# Mutating a nanobody against a GRAM domain-containing protein

A tryptophan in a loop is the landmark of this site on a GRAM domain-containing protein from Bacteroidota. Isoleucines and lysines share its loop, and strands bearing polar and aromatic side chains lie alongside. All structures here are models, and each effect on binding is judged from a predicted interface, with nothing measured.

Target sequence: MMTVKLYENETVLKAANTSYYDSTAQVDGKLILTNQRIYFKTMTEEKKHIDFEILPNQIKEVMFFNTWKIIPNGLSVITKEGKELKFLVKNRDQWCLMINKMY

Starting nanobody: QVQLQESGGGLVQAGGSLRLSCAAAGRTGGIILQGWFRQAPGKEREFVGTMDGHINVLYYADSVKGRFIISRDNAKNTVYLQMNSLKPEDTAVYYCAAMAGERKRLTEPDYWGQGTQVTVSS

In silico complex, binder last:
Amino acid sequence: MMTVKLYENETVLKAANTSYYDSTAQVDGKLILTNQRIYFKTMTEEKKHIDFEILPNQIKEVMFFNTWKIIPNGLSVITKEGKELKFLVKNRDQWCLMINKMY
Amino acid sequence: QVQLQESGGGLVQAGGSLRLSCAAAGRTGGIILQGWFRQAPGKEREFVGTMDGHINVLYYADSVKGRFIISRDNAKNTVYLQMNSLKPEDTAVYYCAAMAGERKRLTEPDYWGQGTQVTVSS
Repeated sequence: MMTVKLYENETVLKAANTSYYDSTAQVDGKLILTNQRIYFKTMTEEKKHIDFEILPNQIKEVMFFNTWKIIPNGLSVITKEGKELKFLVKNRDQWCLMINKMY
Repeated sequence: QVQLQESGGGLVQAGGSLRLSCAAAGRTGGIILQGWFRQAPGKEREFVGTMDGHINVLYYADSVKGRFIISRDNAKNTVYLQMNSLKPEDTAVYYCAAMAGERKRLTEPDYWGQGTQVTVSS
């Protein structure tokens, strides 16, 4: 059920299941990194209005946070607008390295 | 809503082993983390270990790494804590804890079991 339409010359570099958090929502889905953008795709059709993309020029920084103050699975993408988009992921160091190369 | 029930606590000699179980019931499909904390008398509750059920990744506190093993039985919605090479300092009430995907906070577990006593004698 999860489909993402790719732009011309867009290739998927990394994708994984994730839990997404912001100040108003928590949603399960897939975090997808391509050569052109970061995309979050919700797991269910009824929540697809929450799907979003992050373009490289929107990224201010990438930071880590620890779930339960100890578990090293938190990745935060902070936008130039000041919005913090939080993701729980495996191998957050790898995500961080790959995202840092695109902006 | 999620209900967590621990079992398997008891008295054991130092150097021995014990296996704890945490059965989850209710809306278990939303559980992201299921794991263990413990609290010794007069001390704050501390993290022991957890499993991320979506990607099958394990995290352990340094004090138990190499001695405790977390595993899961998906058919029974149960997470286990195999405790080996037990020491008197492992004496505590052990709590199962879980984080559900629809919660807004990340700094503490959303659900707790009632706890099971583990006592390790010298």

Numbering is sequential along each chain, not by an antibody scheme. At the start, binder L33, F37, F47, M99 and P109 gather around that tryptophan, target W68. Each variant is built on and compared with the parent sequence, the best design so far.

## Y59D + L106Y + T107F

Y59 in CDR2 rests on target I71, P72 and N73. In CDR3, L106 touches target Y21 and F65 and makes a backbone hydrogen bond with W68, while T107 meets target K69. The variant is predicted to bind more weakly. It has no reliable pose, so the lost ring at 59 cannot be separated from the added bulk in CDR3.

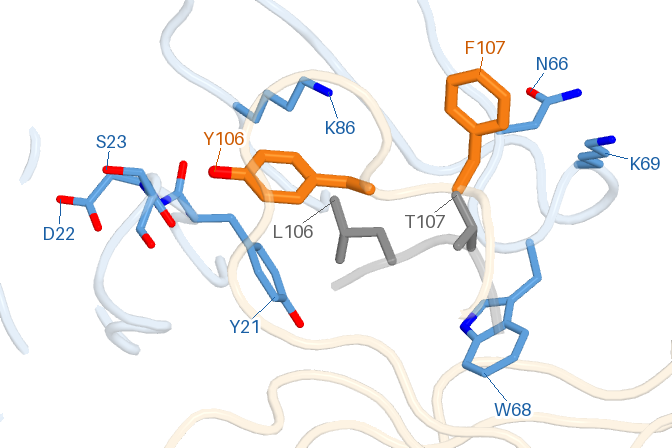
L106Y and T107F near target Y21, W68 and K69, with old side chains gray, new ones orange and target residues blue. These views use one predicted model apiece and draw its polar contacts as dashes; the text counts only contacts that most of the models share.

## L33G + E102I + K104Q

L33 in CDR1 lies against target W68. In CDR3, E102 has no steady partner and K104 touches target T24. This combination underperforms in silico, and its placement is uncertain. Removing the leucine may leave W68 less covered, though the other mutations could contribute.

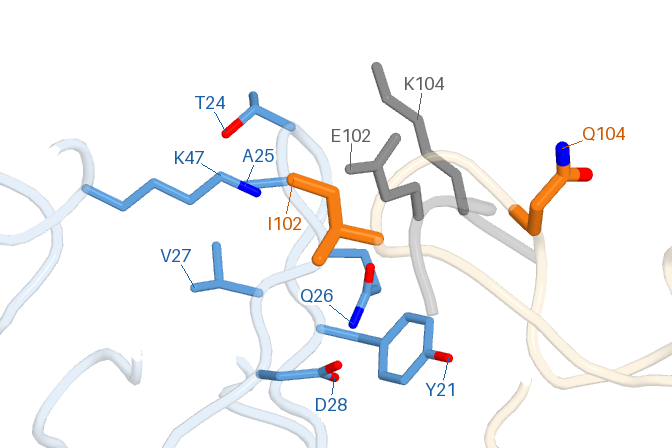
K104Q and E102I, laid onto the earlier design's pose, near target Y21, T24 and Q26.

## L33E

The leucine beside target W68 now changes alone, to glutamate. Predicted affinity decreases. No dependable pose emerges, but a carboxylate is probably costly to bury against an indole ring.

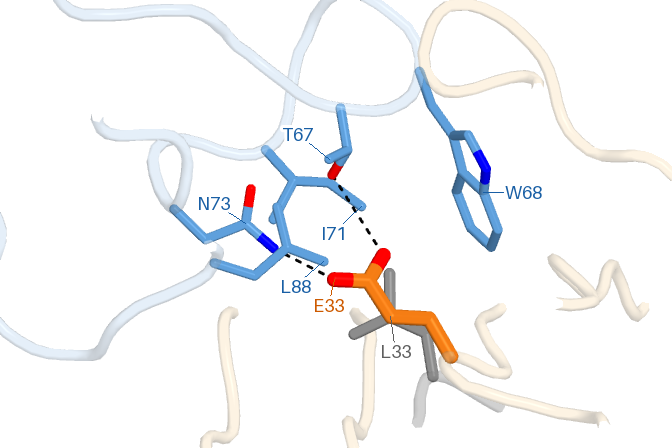
L33E near target T67, W68 and I71.

## A97M + G101Q + T107L

Three CDR3 residues grow: A97, which grazes target W68; G101, which grazes target Q26; and T107, which contacts target K69. The variant comes out far behind in the prediction. Crowding is plausible, but the model cannot place the binder with confidence and no single cause stands out.

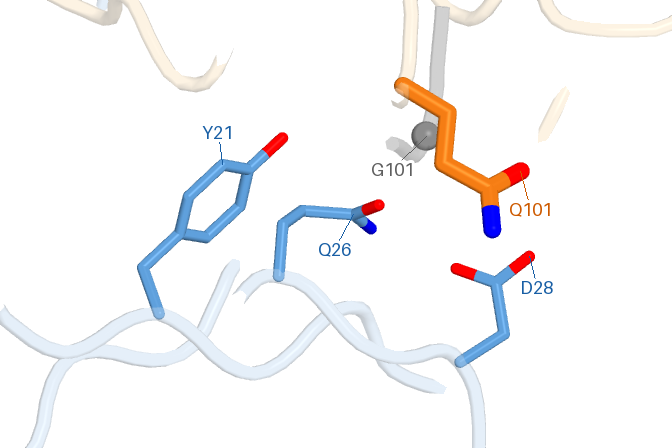
G101Q near target Y21, Q26 and D28.

## I32L

I32 in CDR1 only brushes target S19, Y21, Q26 and D28. The swap is predicted to be tolerated, with no clear gain. Leucine keeps the same faint contacts, suggesting that branching matters little here. The parent sequence stays.

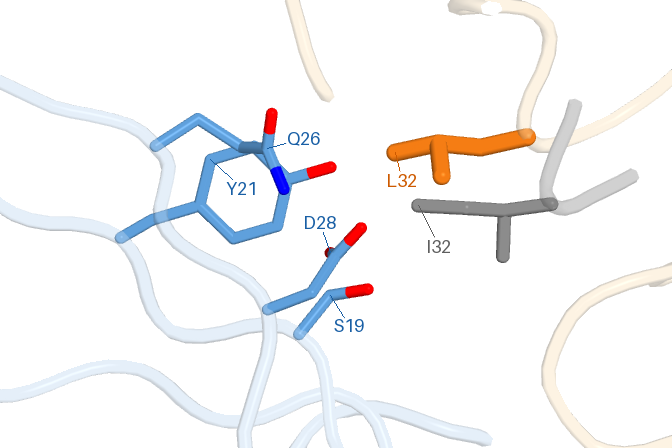
I32L near target S19, Y21, Q26 and D28.

## L33F

L33, against target W68, becomes aromatic. The mutation is predicted to be damaging, and the pose is unresolved. Since both glutamate and phenylalanine fall short, this position seems to need leucine's size and shape as well as its nonpolar character.

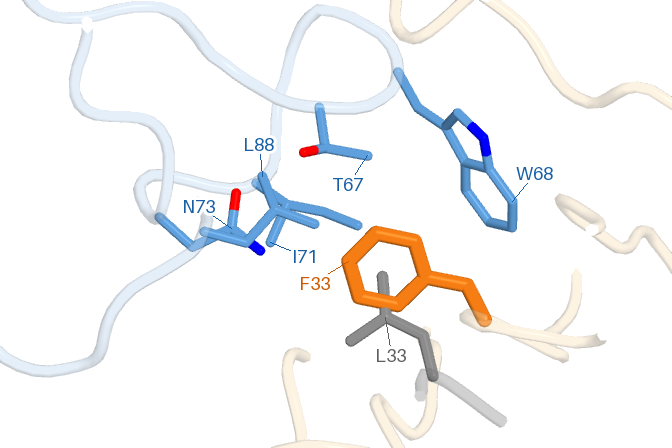
L33F near target W68, I71 and L88.

## L106I

L106 contacts target Y21 and F65, and its backbone pairs with that of W68. With isoleucine, predicted affinity is about unchanged. These contacts persist and target T67 joins them. The hydrogen bond uses main-chain atoms, which may explain the tolerance. The mutation is not kept.

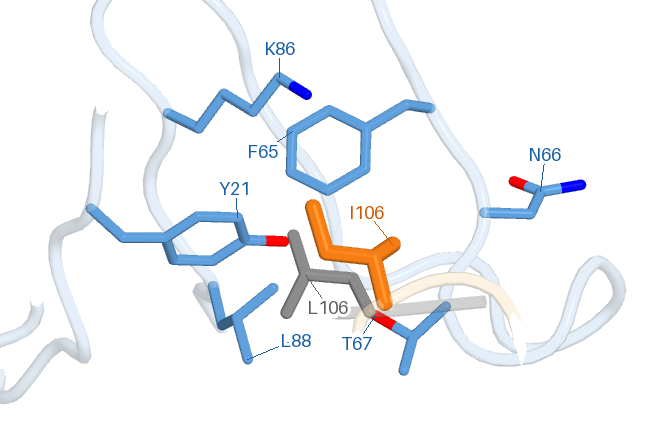
L106I near target Y21, F65 and T67.

## T50L + G101T + P109N

T50 in CDR2 sits against target I71, G101 skims target Q26, and P109 in CDR3 lies on target W68. This variant is predicted to bind much more weakly and finds no convincing pose. Trading proline for a flexible polar residue could loosen the grip on W68, but its share is not isolated.

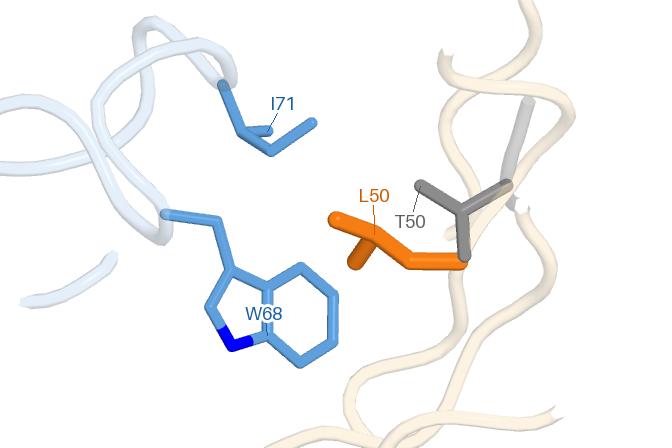
T50L near target W68 and I71.

## T107D

T107 in CDR3 touches target K69. The aspartate variant outperforms the parent sequence in silico. D107 still contacts K69, and its negative charge probably complements the lysine, although no salt bridge is modelled. T107D is carried forward.

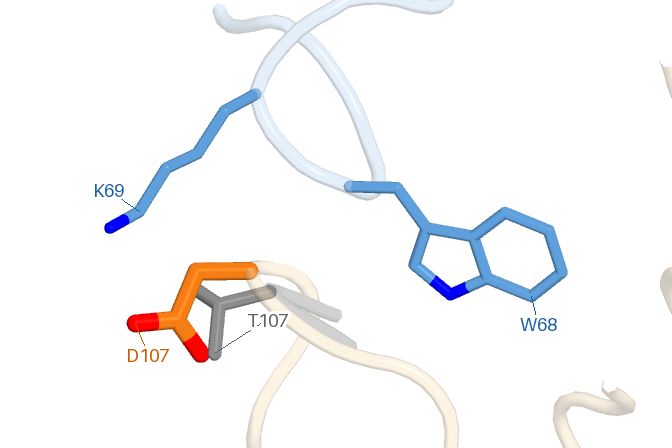
T107D near target W68 and K69.

## I55L + Y59R + K104R

In CDR2, I55 touches target K90 and Y59 covers target I71 and P72, while K104 in CDR3 meets target T24. The variant comes out behind in the prediction.

R104 keeps T24 and adds a hydrogen bond to the backbone of target S23. However, L55 has no steady partner, and R59 exchanges target I71 for I70. Binder F47 also leaves W68, and binder H54 loses its hydrogen bond to target D28. These losses may outweigh the new bond.

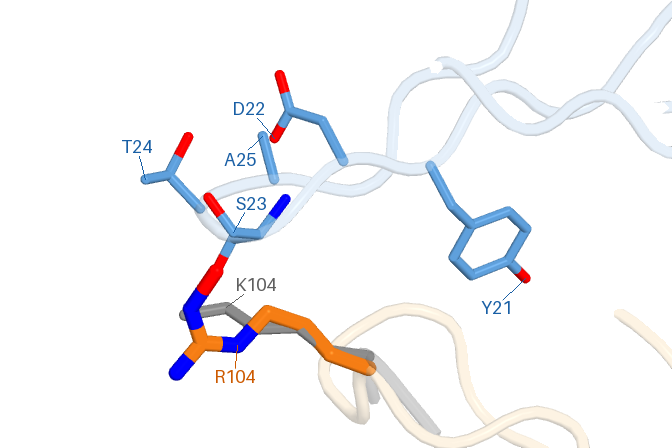
K104R near target S23 and T24.

## P109L

P109, lying on target W68, changes alone to leucine. Predicted affinity decreases sharply, and no trustworthy pose remains. Both replacements tried here belong to variants that fall far behind, so proline's compact ring or its restraint on the CDR3 backbone probably matters.

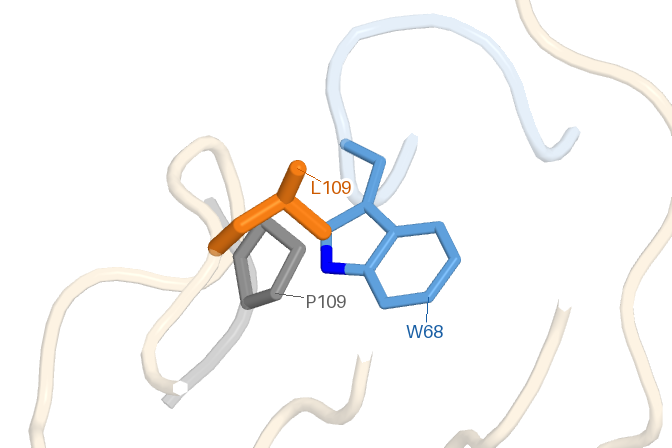
P109L beside target W68.

## A97R

A97 makes only glancing contact with target W68. Arginine is predicted to be damaging. R97 reaches W68 more fully, binder G101 and R103 gain hydrogen bonds to target Q26, and binder E102 forms a salt bridge with target K47.

Yet binder L106 loses both target F65 and the backbone bond with W68, and the bond from binder H54 to target D28 disappears. The long side chain seems to shift CDR3 away from a more valuable pairing.

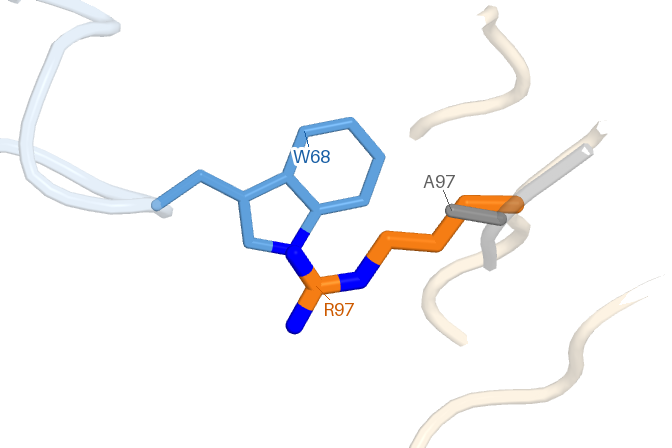
A97R beside target W68.

## A97G + A98H + G101N

A97 and A98 brush target W68, and G101 brushes target Q26. The variant underperforms in silico. Positions 97 and 98 remain marginal, while N101 settles against Q26. Binder H54 trades its bond to target D28 for bonds to N17 and T18, and binder I55 leaves target K90. These contacts do not clearly explain the decline.

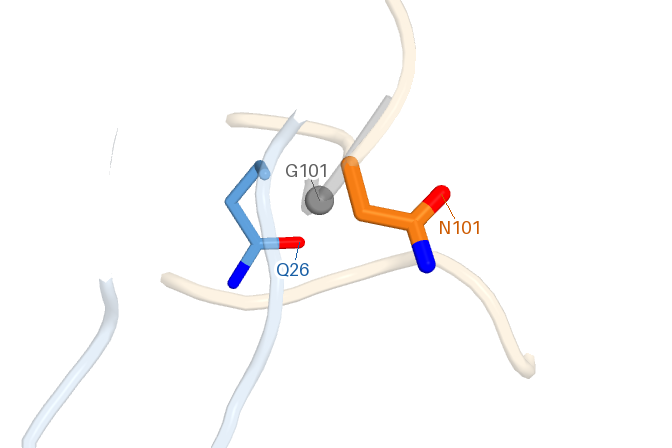
G101N beside target Q26.

## D52N + K104I + L106S

D52 in CDR2 has no steady partner, K104 touches target T24, and L106 contacts target Y21, F65 and the W68 backbone. Together, the mutations are predicted to be advantageous.

N52 forms a hydrogen bond to target S19, and I104 lies against target Y21 and Q26. S106 gives up Y21 but keeps F65 and the backbone bond. Binder I32 also settles on Y21, binder H54 moves from its D28 bond to target N17, and binder I55 leaves target K90. A new polar partner and nonpolar cover for Y21 may both help, but no mutation can be credited alone. All three enter the parent sequence.

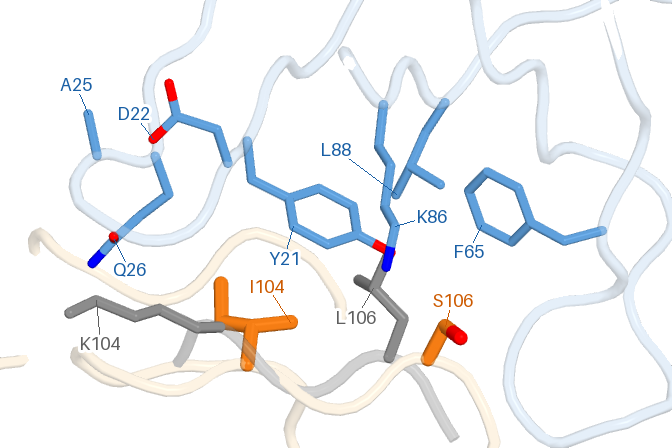
L106S and K104I near target Y21, Q26 and F65.

## V57D

V57 in CDR2 rests against target K90. With aspartate, the binder is predicted to bind more tightly. D57 keeps that contact, and the backbone of binder N56 gains a hydrogen bond to K90. As at 107, an acid beside a lysine probably helps, though again no salt bridge is modelled. V57D is retained.

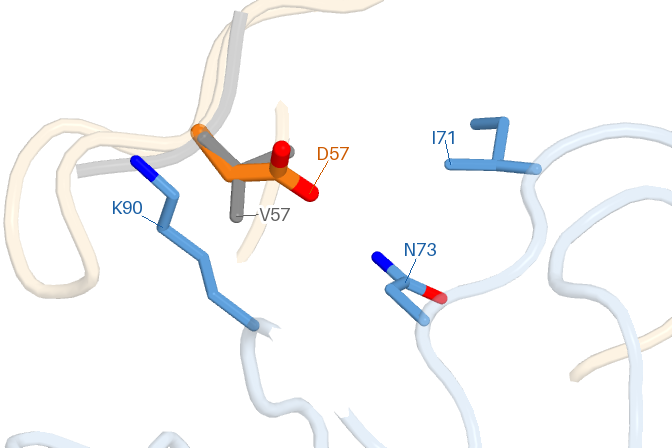
V57D near target I71, N73 and K90.

## T50M

T50 contacts target I71. The methionine variant comes out about level in the prediction. M50 stays on I71, binder F47 regains W68 and the backbone of binder G30 bonds to target Q26, while binder I32 loses Y21. Gains and losses may cancel, and the parent sequence is unchanged.

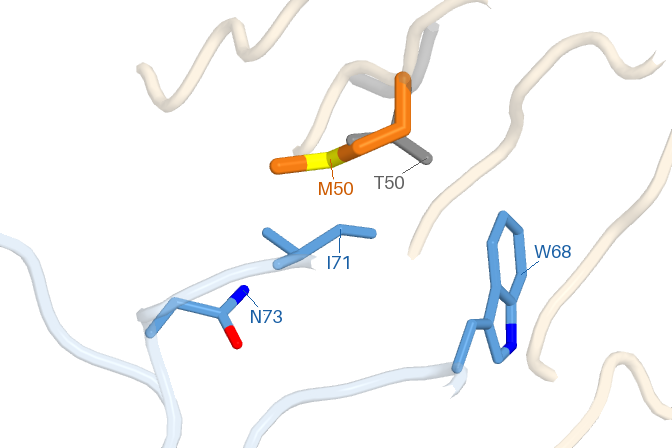
T50M near target W68, I71 and N73.

## I32E

In the current parent sequence, I32 lies against target Y21 and Q26. The glutamate variant is predicted to bind more weakly. E32 keeps Q26 and forms a hydrogen bond to target S19, but leaves Y21. Binder N52 loses its own bond to S19, and binder S106 loses F65. Glutamate appears to replace an existing bond while giving up nonpolar contact that isoleucine supplied.

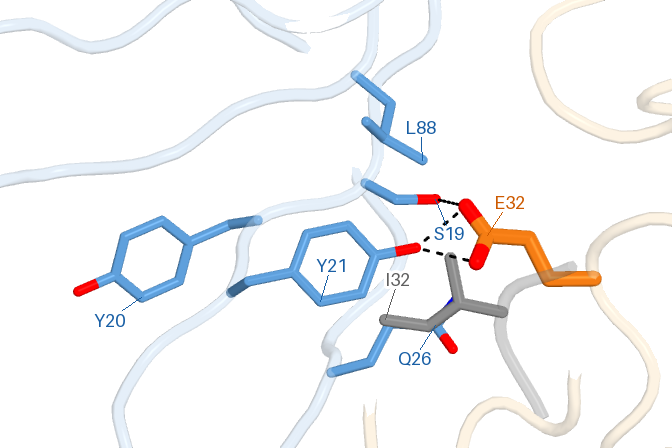
I32E near target S19, Y21 and Q26.

## The resulting design

The best design carries D52N + V57D + K104I + L106S + T107D. It far outperforms the starting nanobody in silico, although its predicted interface is only moderately confident.

Final nanobody: QVQLQESGGGLVQAGGSLRLSCAAAGRTGGIILQGWFRQAPGKEREFVGTMNGHINDLYYADSVKGRFIISRDNAKNTVYLQMNSLKPEDTAVYYCAAMAGERIRSDEPDYWGQGTQVTVSS

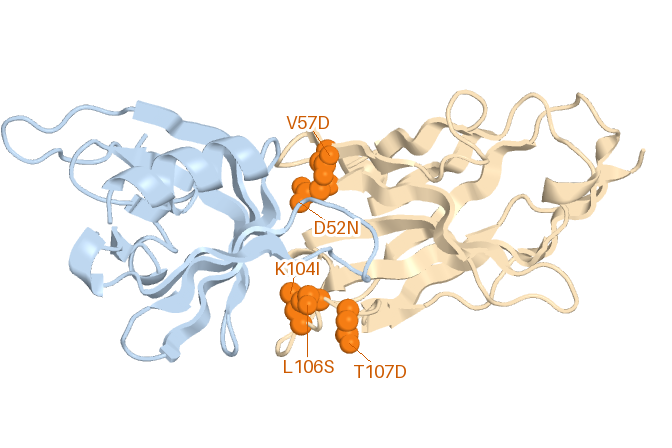
The whole final complex, with the target pale blue, the binder pale orange and side chains that differ from the start as orange spheres.

## What this target wants from a binder

The predictions favor a closely fitted nonpolar surround for target W68, made of binder L33, F37, M99 and P109, together with the backbone hydrogen bond from position 106. Leucine at 33 and proline at 109 beat every replacement tried, whereas 106 accommodates leucine, isoleucine or, in combination, serine. Binder F47, T50 and Y59 cover the target's I70 to P72 stretch, with methionine tolerated at 50.

Beside the target lysines, the predictions favor aspartate: binder 107 at K69 and binder 57 at K90. Near target Y21, they favor aliphatic side chains at 32 and 104, with N52 bonding to target S19, though the evidence for 52 and 104 comes from one combined variant. Binder H54 and I55 complete the modelled interface around target N17 and T18.

The predictions disfavor glutamate at 32 or 33, an aromatic ring at 33, arginine at 97 and loss of P109. They also warn against new hydrogen bonds that come at the expense of contact with target Y21 or the backbone pairing with W68.